Designing a minibinder against a Poly A polymerase head domain-containing protein

The target is a Poly A polymerase head domain-containing protein from Alphaproteobacteria.

Target sequence: MNDNYTIVSLINNKVVKDIINFFERDSKELRLVGGCVRDAFLGRKTKDIDLAANAKPNEIIEILKKNKIKYELYGYKYGSVTAFIKNKKIQITSLRKDINQRGRDTNVIFTSDWKKDASRRDFTINSIYLSAEGKIYDYFNGQKDLYENKIKFIGKVQNRLEEDYLRIFRYYRFLGIFDIPKFSKQYERIIEINNLQAYNFLSNDIIRQEILKMFNMPFPLNCFYKKINGNEKEKREWLKNTINQFKKNNYKLGLNKCLNKLDLLK

Starting binder sequence: MKKSKEDIKFDKEYLEYFKEKAKITREDIEELKKSGNPKVKEDIEKLEKLLEALEKLVEEGDPKKFSEAQLVVMLILQTLKRARKK

A model of the two together, with the target as the first chain:
Amino acid sequence: MNDNYTIVSLINNKVVKDIINFFERDSKELRLVGGCVRDAFLGRKTKDIDLAANAKPNEIIEILKKNKIKYELYGYKYGSVTAFIKNKKIQITSLRKDINQRGRDTNVIFTSDWKKDASRRDFTINSIYLSAEGKIYDYFNGQKDLYENKIKFIGKVQNRLEEDYLRIFRYYRFLGIFDIPKFSKQYERIIEINNLQAYNFLSNDIIRQEILKMFNMPFPLNCFYKKINGNEKEKREWLKNTINQFKKNNYKLGLNKCLNKLDLLK
Amino acid sequence: MKKSKEDIKFDKEYLEYFKEKAKITREDIEELKKSGNPKVKEDIEKLEKLLEALEKLVEEGDPKKFSEAQLVVMLILQTLKRARKK
């Protein structure tokens, strides 16, 4: 599991080192997190760099300005600042806790607590932090779940789904990370309980965007395991036809038909 | 298929989840009533009917109806969202 070469390459990336150093000079700690860390543990090359910052969003901006780094503020409301350094796009996100109040929009509260930031994330494997010195912070056993090819929600699954039904589609998408994922009977039952609600409460466009991401996973057939039957040739033909159908259809009509045919939620 | 120990535990935990949602919904209704806002009178009436439906499903305790119970929970949340914006 622990691919020392790709982890070492990630922390020794010149751009990563430079930006962490800028923050450390102002006594603000950054850690690598998310897909780049997950993929490094899997020995896979990562395109995107995500950093969690023990700094409020305005403090992130001040440090970037001080060091003459260009940035964009899409997502600033949620604590995210995108930095552009040496032709690399780096997402820097303040540590936060999401507050889901019954009948109200989700609010964000910034924190200095790394474990609270970890707990708001969806899956254990996406919540592993890595310091500039190579120290691993793994609050929810994400490394173990990676070794076991397991996609596991952080926290109580029903509560996580109630917060955001898109997490059902994200669960299926992340099964595509592994060539032989470990499937969960209990998650399948929870998803069946929630399938009608997911279709009723999510827009067709946001569901389509997740399905398109599934097609680009390392093992996209695993994203659709409940609905694909047949030998390897038949499965690959099904996938090719499904991709073509999604590319031909507009966001509203084609997606509904594809979701019903995929029956991921039954 | 036999009902395993894991299945029994799953069913019990999910039923407790619905019981908690009914409890919290009752509290939400009382908060709306205490607010005195006349614009939410119809929302309160709808919430009371939805709460009654949820409580009946909880009393039955039938796992085959958990999807129906979850739909009621989400209709409660939708109605609360509408009421609290008023």
């Amino acid at each position: 599991m622990n691919d020392n070469y790709t982890i070492v390459s990630l922390i020794n990336n010149k751009v990563v080192k430079d930006i962490i150093n800028f923050f450390e000079r102002d006594s603000k700690e950054l850690r690598l997190v998310g897909g780049c860390v997950r993929d490094a543990f899997l020995g896979r090359k990562t395109k995107d760099i995500d950093l969690a910052a023990n700094a409020k969003p305005n403090e992130i901006i001040e440090i970037l300005k001080k060091n003459k780094i260009k940035y964009e503020l899409y997502g600033y409301k949620y604590g995210s600042v995108t930095a552009f350094i040496k032709n690399k796009k780096i997402q820097i996100t303040s540590l936060r806790k999401d507050i889901n109040q019954r009948g109200r929009d989700t609010n964000v509260i910034f924190t200095s607590d790394w474990k609270k930031d970890a707990s708001r994330r969806d899956f254990t494997i996406n919540s592993i932090y890595l310091s500039a010195e190579g120290k691993i912070y793994d609050y929810f056993n994400g490394q173990k779940d990676l070794y076991e090819n397991k996609i596991k929600f952080i926290g109580k699954v029903q509560n996580r789904l109630e917060e955001d039904y898109l997490r059902i589609f994200r669960y299926y998408r992340f099964l595509g990370i592994f060539d032989i994922p470990k499937f969960s009977k209990q998650y399948e039952r929870i998803i069946e309980i929630n399938n009608l609600q997911a279709y009723n409460f999510l827009s067709n466009d946001i569901i389509r965007q997740e399905i398109l991401k599934m097609f680009n996973m390392p093992f996209p057939l695993n994203c659709f395991y409940k609905k694909i039957n047949g030998n390897e040739k038949e499965k690959r033909e099904w996938l090719k036809n499904t991709i073509n159908q999604f590319k031909k259809n507009n966001y509203k009509l084609g997606l509904n038909k594809c979701l019903n045919k995929l029956d991921l939620l039954k | 298929m036999k009902k395993s120990k894991e299945d029994i535990k799953f069913d019990k935990e999910y039923l407790e989840y619905f019981k908690e949602k009914a409890k919290i919904t009752r509290e939400d209704i009382e908060e709306l009533k205490k607010s005195g806002n006349p614009k939410v009178k119809e929302d309160i009436e709808k919430l009371e009917k939805l709460l009654e439906a949820l409580e009946k499903l909880v009393e039955e305790g039938d796992p085959k109806k958990f999807s129906e119970a979850q739909l009621v929970v989400m209709l409660i949340l939708q109605t609360l969202k509408r009421a609290r914006k008023k």

All structures and effects on binding described here are computed, and none has been tested by experiment.

1. With the starting binder as the parent sequence, what is the effect of glutamate in place of Ile24 in helix 1 and tyrosine in place of Leu77 in helix 3? Result: The pair is predicted to be harmless but no improvement, and is not kept. Both old side chains rest against target Arg102, and Leu77 also meets target Glu162. The replacements preserve that packing, while Glu24 adds a salt bridge to Arg102 and Tyr77 a hydrogen bond to Glu162. Losses elsewhere, including binder Lys21's salt bridge to Glu162, may offset these gains.

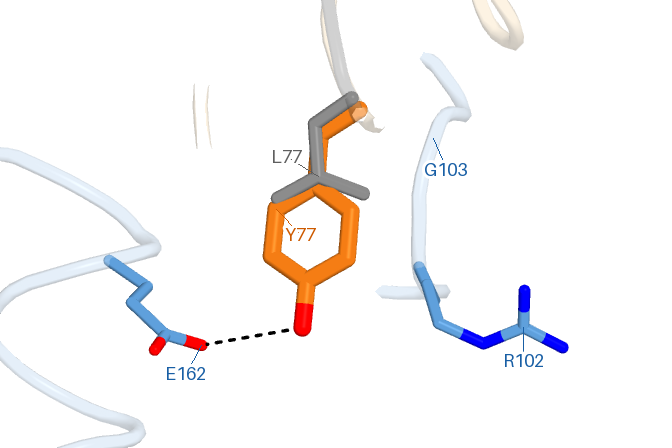
Tyrosine in place of binder Leu77, with the old side chain gray, the new one orange, and target Arg102, Gly103 and Glu162 blue. Each close-up shows one of several predicted models, with close polar atoms joined by dashes; the description keeps to bonds found in a majority of the models.

2. How does the binder fare with glutamate in place of Tyr17 in helix 1 and asparagine in place of Leu71 in helix 3? Result: By the model, it is about as likely to bind, so the parent sequence stays. Tyr17 hydrogen-bonds to target Gln158 and Glu162, whereas Glu17 pairs with the opposite charge of target Lys156. Asn71 settles against target Gln197, which leucine only grazes. One set of polar contacts seems to substitute for another, though neither swap is tested alone.

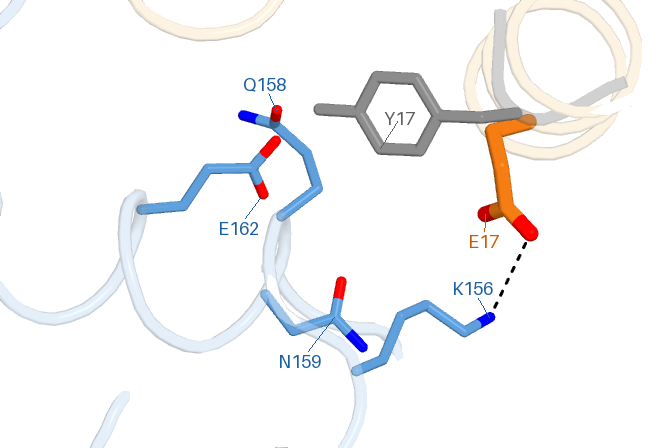
Glutamate in place of binder Tyr17, with target Lys156, Gln158, Asn159 and Glu162.

3. What does leucine in place of Lys81 do in the binder's helix 3? Result: The swap is computed to be neutral and is not carried forward. Lysine lies against target Gly103 and forms a salt bridge with target Asp105. The uncharged leucine does neither and only brushes target Arg102, which suggests that this salt bridge is dispensable.

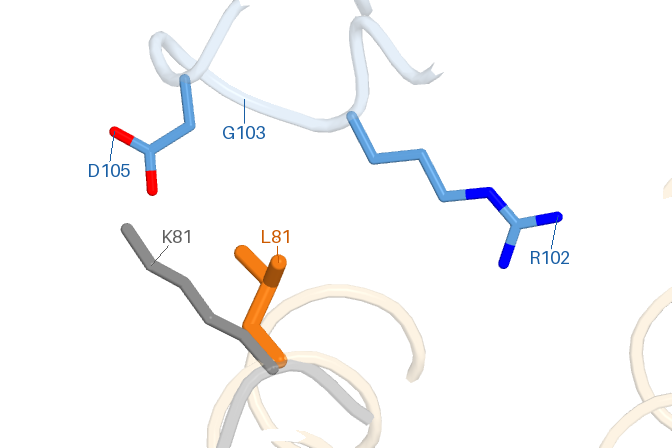
Leucine in place of binder Lys81, with target Arg102, Gly103 and Asp105.

4. What follows from leucine in place of Ser67, also in helix 3? Result: The swap is predicted to be harmful, and serine stays. Ser67 nestles against target Ile193 and hydrogen-bonds to its backbone, with a further backbone hydrogen bond to target Gln197. Leucine still touches Ile193 but makes neither bond, and binder Gln70 and Met74 lose contact with target Tyr165. A small hydroxyl-bearing side chain probably suits this close approach better than a bulky hydrocarbon.

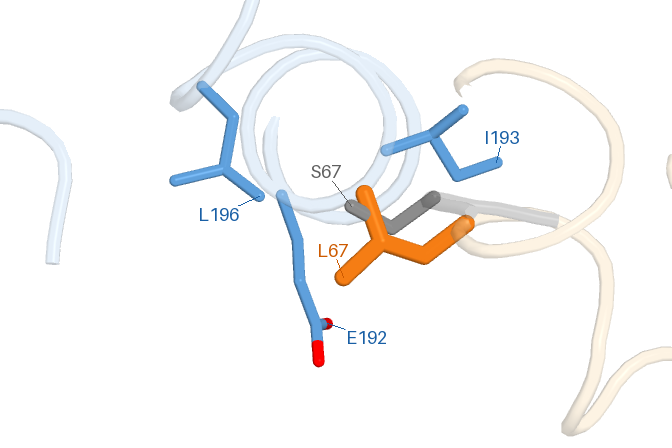
Leucine in place of binder Ser67, with target Glu192, Ile193 and Leu196.

5. How does histidine in place of Asp7, early in helix 1, affect the binder? Result: The variant is less likely to bind, by the model, and is set aside. Asp7 forms salt bridges with target Lys185 and Arg189, and histidine lacks the negative charge that complements this basic patch. That is a plausible cause, but the variant cannot be placed reliably on the target, so its contacts are unknown.

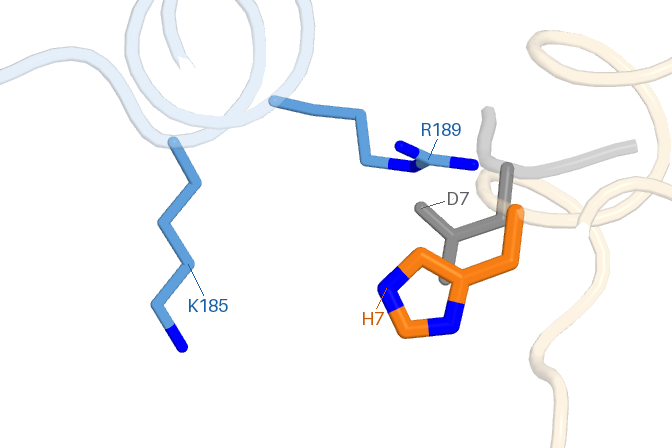
Histidine in place of binder Asp7, with target Lys185 and Arg189.

6. What happens with arginine in place of Thr25 in helix 1 and tryptophan in place of Lys81 in helix 3? Result: The combination is computed to be unfavorable, leaving the parent sequence unchanged. Binder Thr25 hydrogen-bonds to target Arg102, while Lys81 meets target Gly103 and Asp105. The model finds no dependable arrangement for the variant. Repulsion between Arg25 and target Arg102 is possible, as is a poor fit for tryptophan, but neither swap can be singled out.

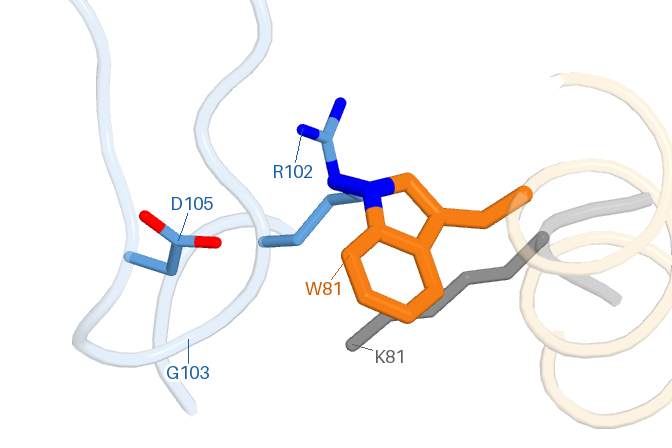
Tryptophan in place of binder Lys81, with target Arg102, Gly103 and Asp105.

7. What is the effect of glutamate in place of Lys9 and valine in place of Phe10, both in helix 1? Result: The pair is predicted to be helpful, and both swaps enter the parent sequence. Binder position 9 has no lasting contact with the target before or after. Valine retains phenylalanine's packing against target Gln186, Arg189 and Ile190 but no longer reaches Ile193. Among other shifts, binder Tyr14 gains contact with Ile190 and binder Pro63 a backbone hydrogen bond to Arg189, while Asp7 loses its salt bridge to that arginine. The smaller side chain may let the helices settle differently, although the charge reversal at position 9 could also contribute.

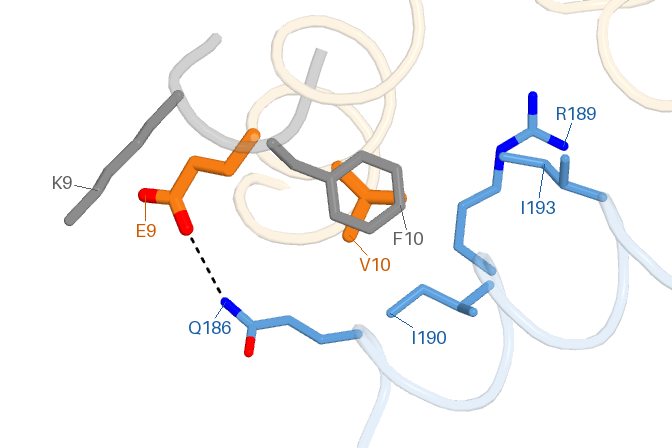
Valine in place of binder Phe10 and glutamate in place of Lys9, with target Gln186, Arg189, Ile190 and Ile193.

8. How does the new parent sequence respond to alanine in place of Val10? Result: It becomes far less likely to bind, by the model, so valine is retained. Valine's branched side chain fits against target Gln186, Arg189 and Ile190, while alanine's methyl group scarcely reaches Arg189. This swap is made alone, and it suggests that the position needs enough nonpolar bulk to fill the space against the target helix.

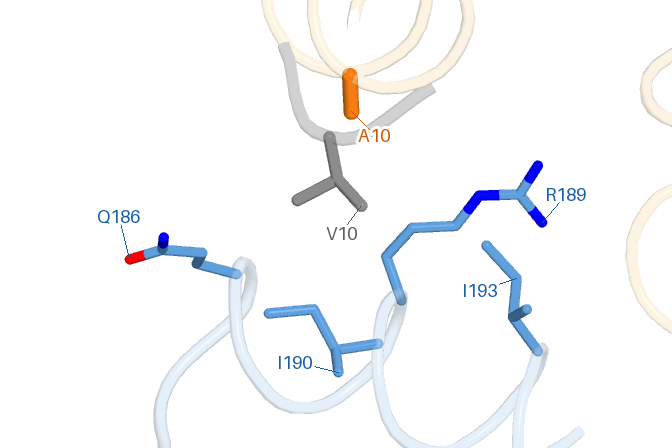
Alanine in place of binder Val10, with target Gln186, Arg189, Ile190 and Ile193.

9. What does lysine in place of Tyr14 do in helix 1? Result: The swap is computed to be strongly unfavorable and is dropped. Binder Tyr14 lies against target Gln158, Ile190 and Ile193 and hydrogen-bonds to Gln158. A flexible, charged lysine is presumably a poor substitute for an aromatic ring over the isoleucines. No trustworthy complex emerges for the variant, so this explanation rests on the old contacts alone.

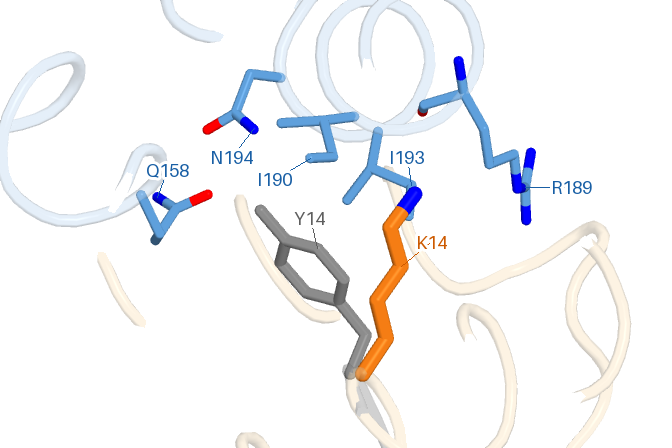
Lysine in place of binder Tyr14, overlaid on the parent sequence's pose, with target Gln158, Arg189, Ile190, Ile193 and Asn194.

10. What comes of leucine in place of Glu9 together with glutamine in place of Val10? Result: The model predicts the pair to be harmful, and neither swap is kept. Binder position 9 again forms no stable contact. Gln10 hydrogen-bonds to target Arg189 and the backbone of target Gln186, but gives up valine's packing against Gln186 and Ile190. Binder Pro63 also loses its bond to Arg189. The new hydrogen bonds appear not to repay the lost nonpolar fit, though an effect from position 9 cannot be excluded.

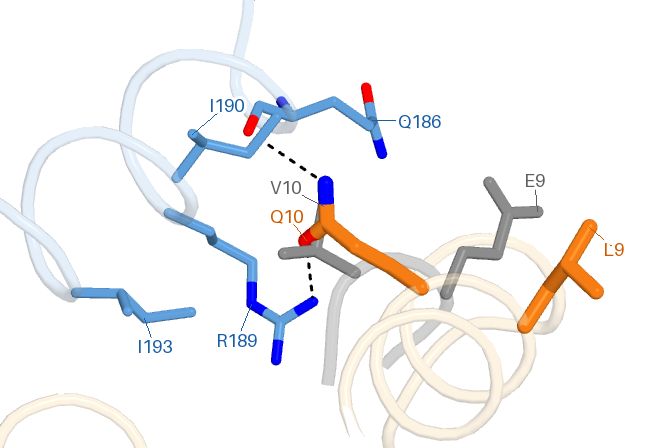
Glutamine in place of binder Val10 and leucine in place of Glu9, with target Gln186, Arg189, Ile190 and Ile193.

11. How does the binder fare with methionine in place of Leu71 in helix 3? Result: It is more likely to bind, by the model, and Met71 joins the parent sequence. Leucine rests only against target Leu196, whereas methionine also reaches target Gln197, Asn200 and Phe201. Nearby, binder Ser67 regains its hydrogen bonds with target Ile193 and Gln197. The longer, unbranched side chain probably follows this surface more closely while remaining nonpolar.

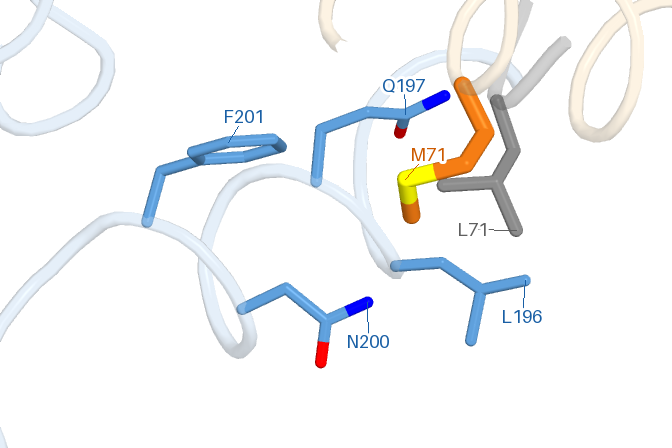
Methionine in place of binder Leu71, with target Leu196, Gln197, Asn200 and Phe201.

12. What follows from lysine in place of Leu77, farther along helix 3? Result: Predicted binding is essentially unchanged, and leucine stays. Lysine trades leucine's packing against target Arg102 and Glu162 for a salt bridge to Glu162. Binder Lys21 loses its own bridge to that glutamate, as it does in the variant containing Tyr77. A polar side chain here may simply take over a partner that is already engaged.

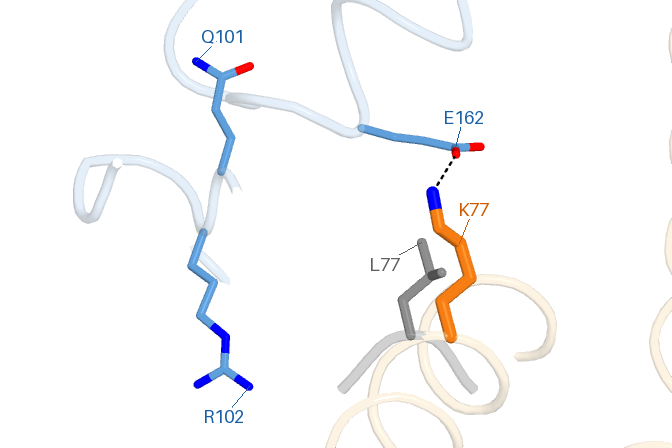
Lysine in place of binder Leu77, with target Gln101, Arg102 and Glu162.

13. What happens with tryptophan in place of Arg84, near the end of helix 3? Result: The swap is computed to be favorable and is carried forward. Binder Arg84 lies close to the like-charged target Arg104 in the starting design and has no persistent target contact in the current parent sequence. Tryptophan packs against Arg104. A broad, uncharged ring can accommodate an arginine side chain without repelling it, which may explain the gain.

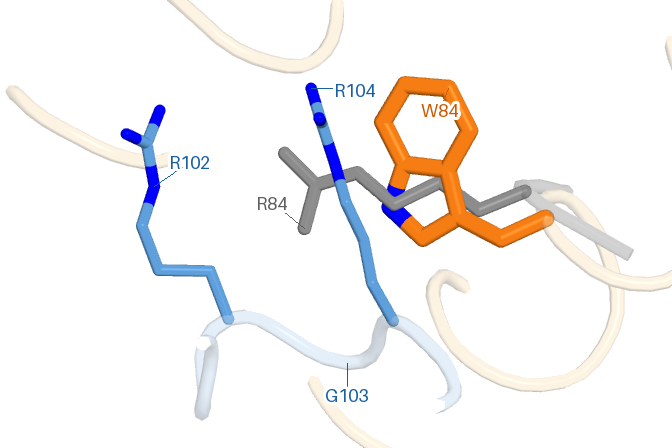
Tryptophan in place of binder Arg84, with target Arg102, Gly103 and Arg104.

14. What is the effect of methionine in place of Asp28 in helix 1? Result: This swap is predicted to be harmful, so aspartate remains. Binder Asp28 forms a salt bridge with Arg102 in a target loop. Methionine still touches the arginine but cannot balance its charge, suggesting that charge pairing matters more than packing at this position.

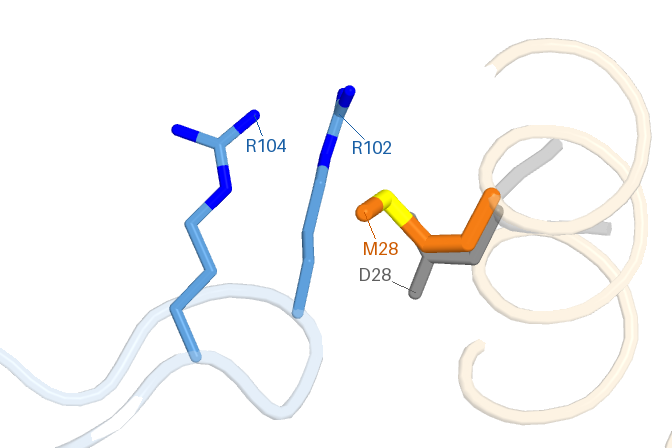
Methionine in place of binder Asp28, with target Arg102 and Arg104.

15. How do lysine in place of Asp28 and phenylalanine in place of Trp84 affect the binder? Result: By the model, the variant is less likely to bind, and the parent sequence stands. Neither new side chain holds a contact with the target, so the salt bridge to target Arg102 and the packing against target Arg104 disappear. Binder Ile24 also comes away from Arg102. Lysine may be repelled by the basic loop and phenylalanine may be too small to reach it, but their separate effects are unresolved.

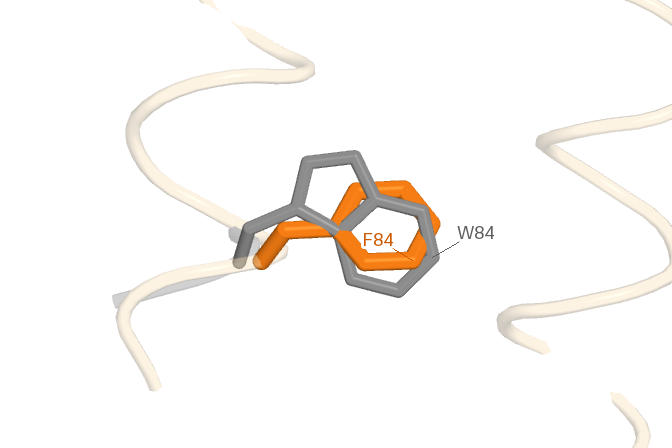
Phenylalanine in place of binder Trp84, with the earlier binder overlaid on the variant's pose and no target residues drawn.

The best design overall has glutamate in place of Lys9, valine in place of Phe10, methionine in place of Leu71 and tryptophan in place of Arg84. By the model, it is far more likely to bind than the starting design, and its interface is predicted with confidence.

Final binder sequence: MKKSKEDIEVDKEYLEYFKEKAKITREDIEELKKSGNPKVKEDIEKLEKLLEALEKLVEEGDPKKFSEAQMVVMLILQTLKRAWKK

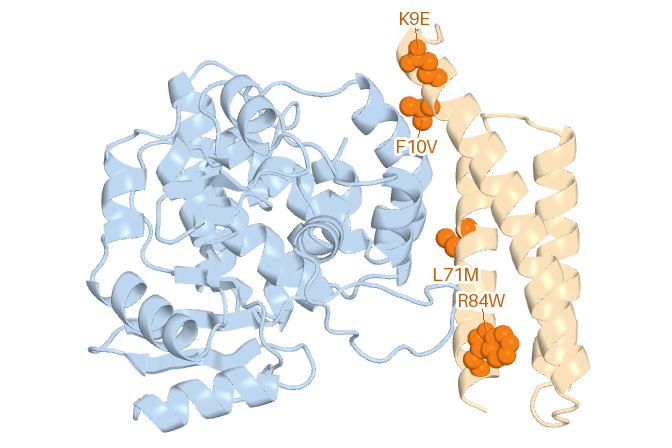
The whole final complex, with the target pale blue, the binder pale orange and the side chains that differ from the start shown as orange spheres.

Against the target's helices, the predictions favor well-fitted nonpolar side chains supported by hydrogen bonds. On binder helix 1, that means a compact, branched residue such as valine at position 10, against target Gln186, Arg189 and Ile190, and tyrosine at 14, against target Gln158, Ile190 and Ile193. On helix 3, it means a small hydrogen-bonding serine at 67 and a long, flexible methionine at 71, reaching target Leu196 and Phe201. Binder Phe66, Gln70 and Met74 also line this surface, though no variant tests them.

Near the target's basic patches, the predictions favor aspartate at binder position 7 beside target Arg189, aspartate at 28 paired with target Arg102, and a large aromatic ring at 84 against target Arg104. Binder positions 17, 24, 77 and 81 tolerate some swaps without benefit. The models argue against alanine at 10 and probably a polar residue there, lysine at 14, a bulky hydrocarbon at 67, and removal of the negative charge at 7 or 28. They show no net gain from new salt bridges or hydrogen bonds that merely displace existing contacts.